# Designing a minibinder against a SWIM-type domain-containing protein

The target is a SWIM-type domain-containing protein from Euthyneura.

Target sequence: MKTSEAAKKIEDTAEQLIAEVKRSYSVNKQLSDDLLSTLSFFFQSSLLPALELVEKSSVCHVTSPSSRSLYQVIGASGTPYTCFPGLKYCSCPAYQFSVLRKDTHMMCKHVLALRLAEAMDKLKPLQVSDSEIASMISDMD

Starting minibinder: QEKKEESLRSRAFLLFAYENPEDPREHFKIMFERFKKLGIINPENILFVFKRYAEKKLGKGNPKLYKSFLSFVDKVFKKLRK

A model of the two together, with the target as the first chain:
Amino acid sequence: MKTSEAAKKIEDTAEQLIAEVKRSYSVNKQLSDDLLSTLSFFFQSSLLPALELVEKSSVCHVTSPSSRSLYQVIGASGTPYTCFPGLKYCSCPAYQFSVLRKDTHMMCKHVLALRLAEAMDKLKPLQVSDSEIASMISDMD
Amino acid sequence: QEKKEESLRSRAFLLFAYENPEDPREHFKIMFERFKKLGIINPENILFVFKRYAEKKLGKGNPKLYKSFLSFVDKVFKKLRK
Repeated sequence: MKTSEAAKKIEDTAEQLIAEVKRSYSVNKQLSDDLLSTLSFFFQSSLLPALELVEKSSVCHVTSPSSRSLYQVIGASGTPYTCFPGLKYCSCPAYQFSVLRKDTHMMCKHVLALRLAEAMDKLKPLQVSDSEIASMISDMD
Repeated sequence: QEKKEESLRSRAFLLFAYENPEDPREHFKIMFERFKKLGIINPENILFVFKRYAEKKLGKGNPKLYKSFLSFVDKVFKKLRK
């Protein structure tokens, strides 16, 4: 099996699991033990920190008056990390290290927290100025 | 009982700690049943999830156990496809 095919199957599994989080939470406002156990196994060391970030309301949907938006995850130290879940991008060192290693196509804890918060409708709205959001975007370079 | 308030993080921690036996084959069997019980994941994709697990957990530290575990995983999936 080609490496790109294996990566796609792993990514498909991640998407299926996150979709099940959304479905289960929308119906029951809960995640089953089977789903939590499977998430922990699949996402490994990223899951527990990601759940902590979601439960601390540290995952923000940032908007500005010009209707631009992005996502920020506030780390334990207060450091904001800008994330784009569709691009599997995060401005944190763990994302940079994982991409360079190419070693599982795993989301960093910040992207995972963002995906879970979105799936469970737990994003915190945060409005900033147009200049602030432009600065956040340019810092991603 | 009536509380959902034990955090998702705490529940996940306890489940992972409980379901992390020292024997990788036992760990595989437990998690394979969890994936099957959910019923939402393509079975062939589950195979690649377990191969990734084996590489990450075993591959660098214990190459013999890694190869033995991969052989075991392939054997289980061969039976599943029957």

All structures and outcomes here come from a predictive model, not from experiment, and real binding may differ.

## Step 1. V49A/R52W

The V49A/R52W variant is predicted to perform worse than the reference, meaning the best design so far, here the starting one. In binder helix 3, alanine keeps contact with target F42 but loses T13. Tryptophan reaches target K2 but gives up arginine's hydrogen bond to the F42 backbone. Either loss could be responsible, and neither mutation is kept.

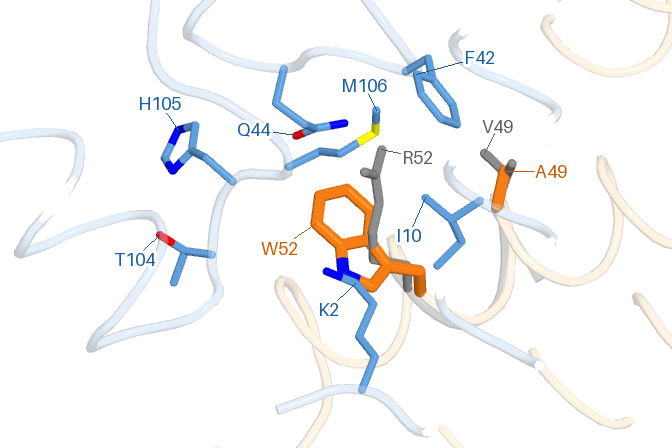
V49A/R52W near target I10, F42 and T104, with old side chains gray, new ones orange and target residues blue. Only one of the repeated predictions is pictured each time, with dashes for its possible hydrogen bonds; a bond that most other predictions lack is treated as absent in the text.

## Step 2. K37L/F50V

Within the binder, K37L/F50V decreases the predicted affinity, so the reference stands. K37, in helix 2, forms a salt bridge with target D34 that uncharged leucine cannot replace. In helix 3, F50 rests against target F41, whereas the shorter valine finds no lasting partner.

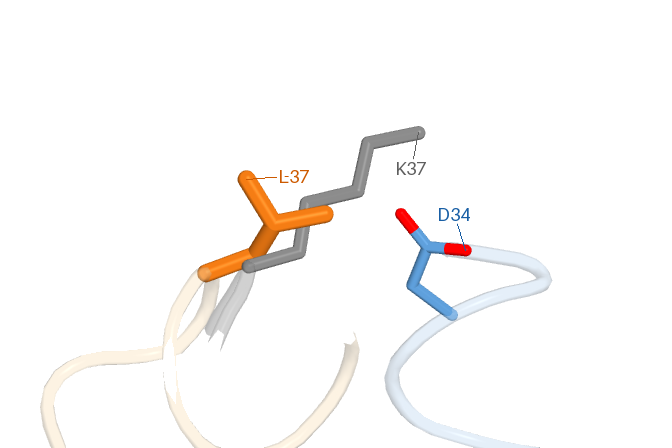
K37L with target D34.

## Step 3. K36L/K37R

Set against the reference, K36L/K37R is expected to bind more tightly, and it becomes the new reference. Binder position 36 has no stable target contact as either residue. R37 preserves the salt bridge to target D34, and its guanidinium may suit that carboxylate better than lysine's amine, though the two mutations cannot be separated. Elsewhere, binder E44 now lies against target K9 and near the like-charged E5.

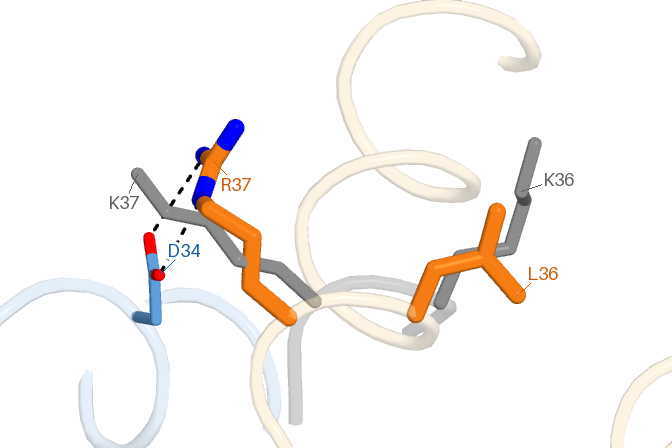
K36L/K37R with target D34.

## Step 4. F13R/E44D

The F13R/E44D variant shows better predicted binding and is carried forward. In helix 1, arginine touches target L48 just as phenylalanine did. In helix 3, the shorter aspartate gives up a salt bridge with target K9 but also escapes the negative charge of E5. Relieved repulsion may contribute, although binder R34 also loses a hydrogen bond to target S37.

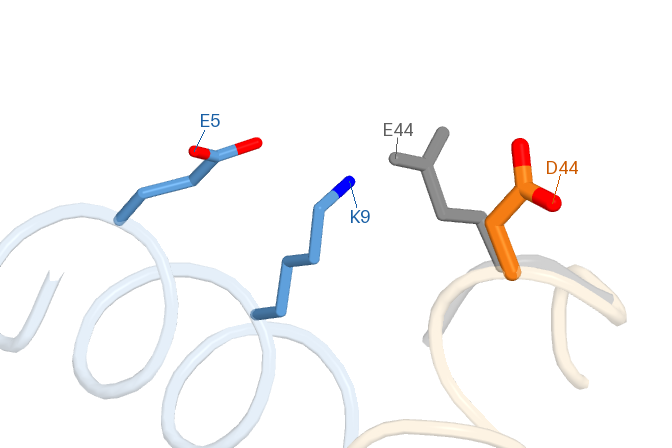
E44D with target E5 and K9.

## Step 5. K4F/F35L

The model suggests that K4F/F35L greatly hinders recognition of the target, and both are discarded. Binder position 4, in a loop, stays off the interface. In helix 2, F35 spans target T38 and F41, while leucine retains only T38. Losing this aromatic pairing plausibly matters, and binder R37 and I41 shed contacts as well.

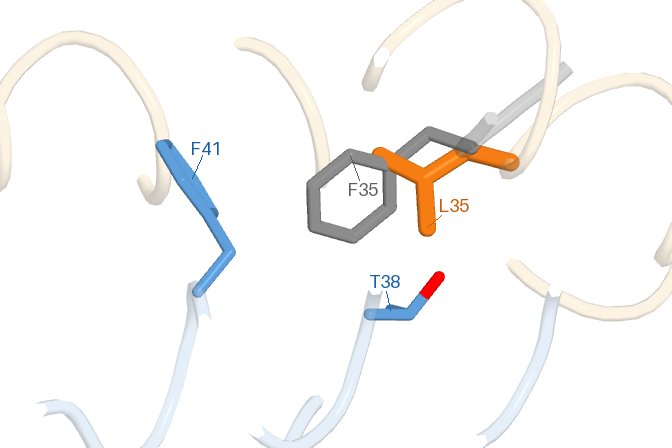
F35L with target T38 and F41.

## Step 6. R11I/F48I

For R11I/F48I, the computed effect on binding is strongly unfavorable, leaving the reference unchanged. R11, in helix 1, forms a salt bridge with target D33 and a hydrogen bond to the L31 backbone; isoleucine can make neither. The binder shifts, and its L8 leaves target L31, L36 and M120. I48 keeps its helix 3 contacts and adds target I10, so the lost polar anchor seems the likelier cause.

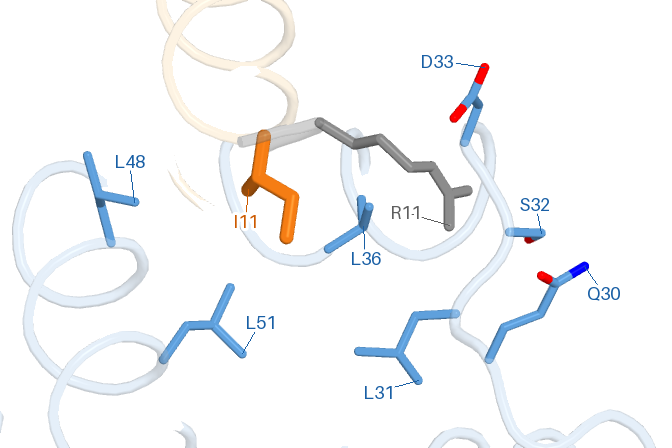
R11I with target L31, D33 and L36.

## Step 7. F16H/N45Q

Against the target, F16H/N45Q performs worse than the reference in the model and is dropped. Binder position 16 only grazes target S40 either way. In helix 3, the longer glutamine trades contact with target K9 for hydrogen bonds to T13 and Q16. The contacts do not readily explain the decline.

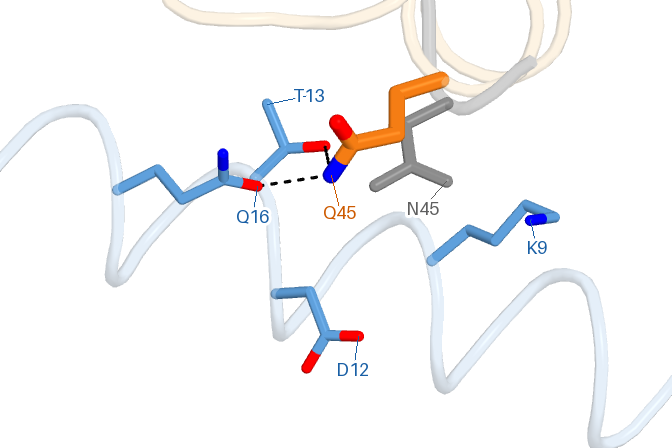
N45Q with target K9, T13 and Q16.

## Step 8. F35M/Y53I

The F35M/Y53I change sharply decreases predicted affinity and is not retained. Both new side chains still touch target F41, and M35 still meets T38, but binder V49 loses F41, while R37 and I41 also lose contacts. Flat aromatic rings may hold this patch together better than aliphatic chains do.

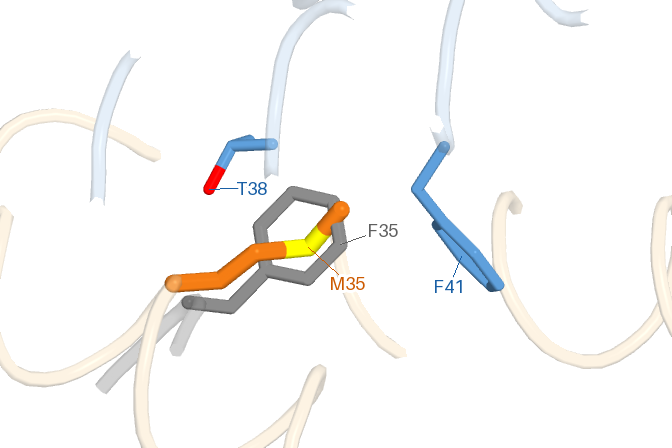
F35M with target T38 and F41.

## Step 9. L8M/R34Q

The L8M/R34Q variant is expected to bind far more weakly than the reference, which stays. In helix 1, methionine keeps target L31 and M120 but exchanges L36 for L51 and E55. In helix 2, glutamine replaces the salt bridge to target D34 with hydrogen bonds to S37 and T38. Altered hydrophobic fit and lost charge pairing could both contribute.

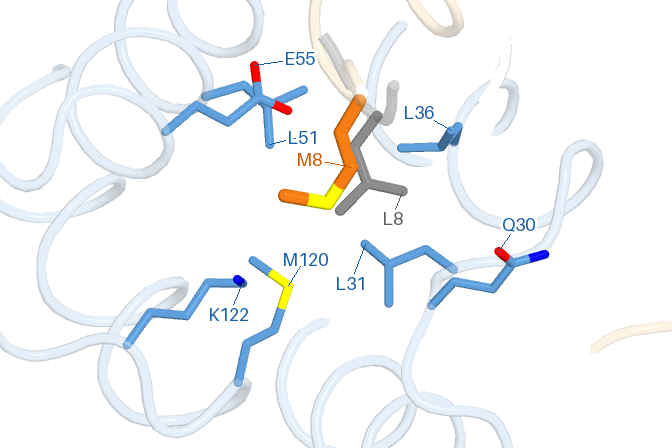
L8M with target L31, L36, L51, E55 and M120.

## Step 10. F50E/K56H

The F50E/K56H variant shows much poorer modelled binding and is set aside. Glutamate still touches target F41, but places a charge against a nonpolar ring, probably a costly exchange. Further along helix 3, histidine loses only lysine's faint contacts with target Q44 and T104.

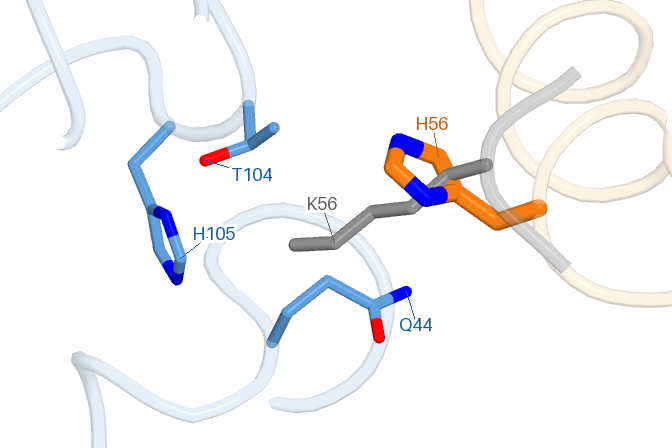
K56H with target Q44 and T104.

## Step 11. F16E/F50K

The model indicates that F16E/F50K severely hinders recognition, so the reference holds. In helix 1, glutamate gains a hydrogen bond to target S40 and a contact with L48, but K50 loses target F41. Valine, glutamate and lysine at binder position 50 all accompany declines, suggesting a preference for phenylalanine, although none is tested alone.

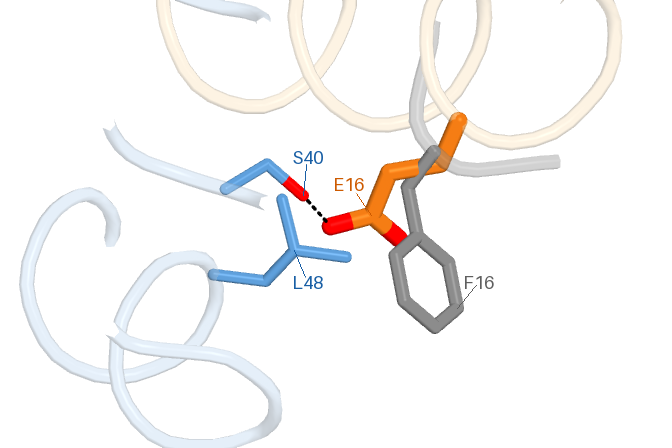
F16E with target S40 and L48.

## Step 12. L8A/R52N

For L8A/R52N, the predicted effect is highly unfavorable, and neither mutation is adopted. Alanine is too small to fill leucine's place among target L31, L36 and M120. Asparagine keeps target I10 but loses F42 and the hydrogen bond to its backbone. The shortening probably loosens the grip of both helix 1 and helix 3.

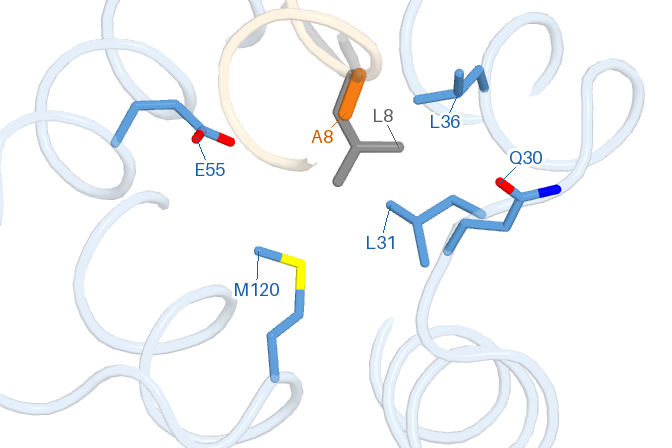
L8A with target L31, L36 and M120.

## Step 13. K4D/A12D

The K4D/A12D variant is predicted to perform far worse than the reference and is abandoned. Binder position 4 again makes no lasting contact. A12, in helix 1, lightly brushes target L36, L47, L48 and L51, a hydrophobic setting ill suited to a carboxylate. This mismatch may explain why the binder shifts and its L8 loses target L31, L36 and M120.

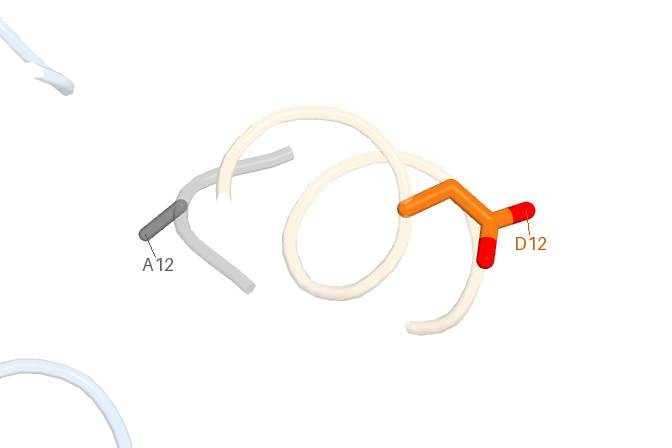
A12D, with the old binder laid onto the new pose and no target residue near enough to draw.

## Step 14. E6L/M31P

Within the binder, E6L/M31P greatly decreases computed affinity, so the reference remains. Loop position 6 stays clear of the target. P31 still touches target F41, but proline lacks the amide hydrogen a helix needs and may distort helix 2. Consistent with this, binder H27 and V49 lose F41, and R52 loses its hydrogen bond to the target F42 backbone.

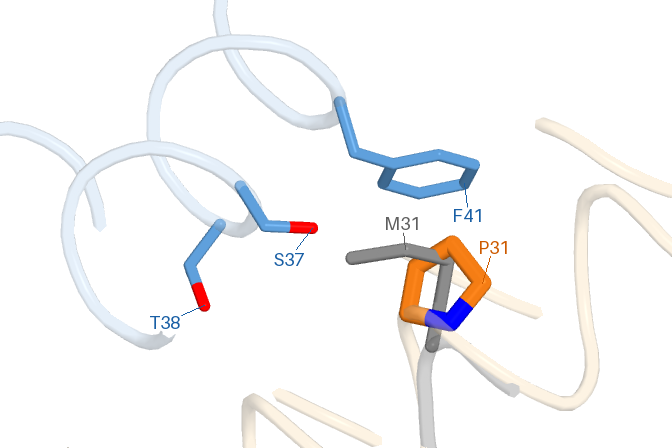
M31P with target S37, T38 and F41.

## Step 15. R34Q/K56I

Compared with the reference, R34Q/K56I is expected to bind more weakly and is not kept. Glutamine still meets target D34, but without the salt bridge or the S37 contact. I56 settles against target T104, while binder R52 loses its hydrogen bond to the target backbone. Together with step 9, this suggests that binder position 34 benefits from positive charge.

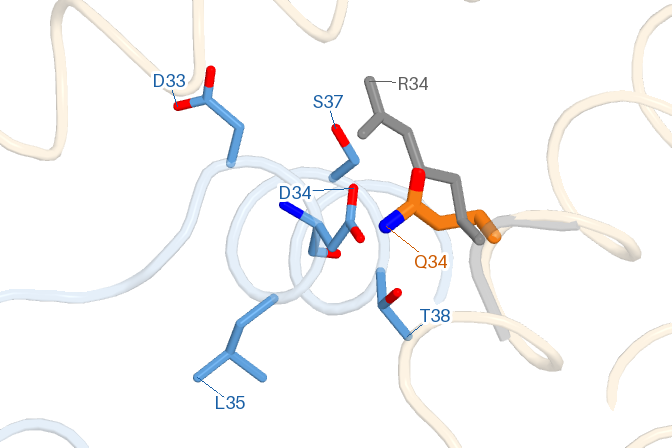
R34Q with target D34, S37 and T38.

## Step 16. K3Y/H27M

The K3Y/H27M variant shows essentially unchanged predicted binding, and the reference is retained. Binder loop position 3 has no persistent contact before or after. In helix 2, methionine takes over histidine's contact with target F41, so a ring appears unnecessary at this position.

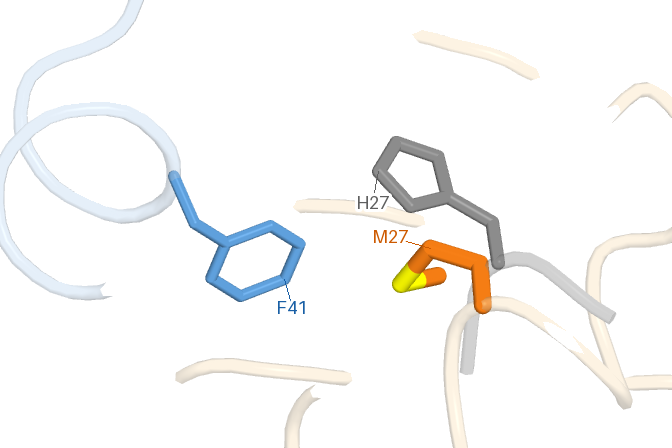
H27M with target F41.

## Step 17. F48W/R52I

The model suggests that F48W/R52I strongly hinders recognition, and both are discarded. Tryptophan adds bulk but meets the same target residues, A6 and K9. Isoleucine keeps target I10 yet loses F42 and its backbone hydrogen bond. Every replacement of binder R52 forfeits that bond and accompanies a decline, which points to its importance.

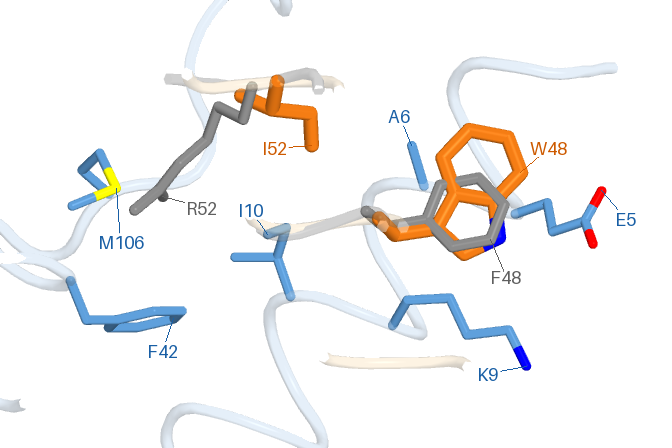
F48W/R52I with target A6, K9, I10 and F42.

## Step 18. R13A/F48A

For R13A/F48A, the predicted effect on binding is favorable, and the variant becomes the reference. A13 still touches target L48, while A48 keeps target K9 and releases A6. No new contact accounts for the gain. Alanine may stabilize helices 1 and 3 or ease crowding, but the two mutations share the credit.

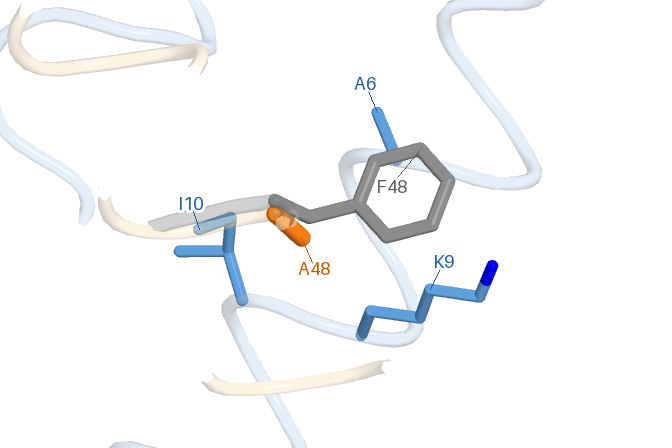
F48A with target A6, K9 and I10.

## What the target wants from a binder

The best design comes from step 18 and differs from the start by F13A/K36L/K37R/E44D/F48A. It is predicted to bind far better, with a confidently modelled interface.

Final minibinder: QEKKEESLRSRAALLFAYENPEDPREHFKIMFERFLRLGIINPDNILAVFKRYAEKKLGKGNPKLYKSFLSFVDKVFKKLRK

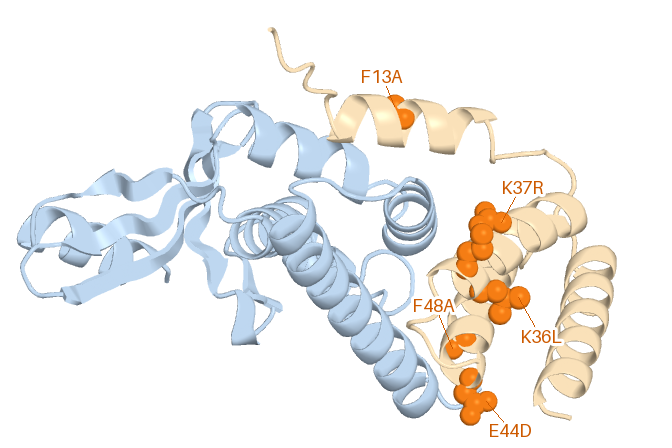
The final complex, with the target pale blue, the binder pale orange and side chains that differ from the start as orange spheres.

Because mutations come in pairs, preferences at single positions are inferences. In binder helix 1, the predictions favor leucine at position 8 against target L31, L36 and M120, arginine at 11 for target D33 and the L31 backbone, and a small nonpolar residue at 12. In helix 2, they favor positive side chains at 34 and 37 facing target D34. Around target F41, they favor aromatic residues at binder positions 35, 50 and 53, with an unbroken helix through 31. Binder R52 supplies the hydrogen bond to the target F42 backbone, while alanine suffices at 13 and 48.

The predictions argue against charge at binder positions 12 and 50, proline at 31, and the loss of the arginines at 11, 34 and 52. New hydrogen bonds elsewhere do not appear to compensate for disturbing these anchors.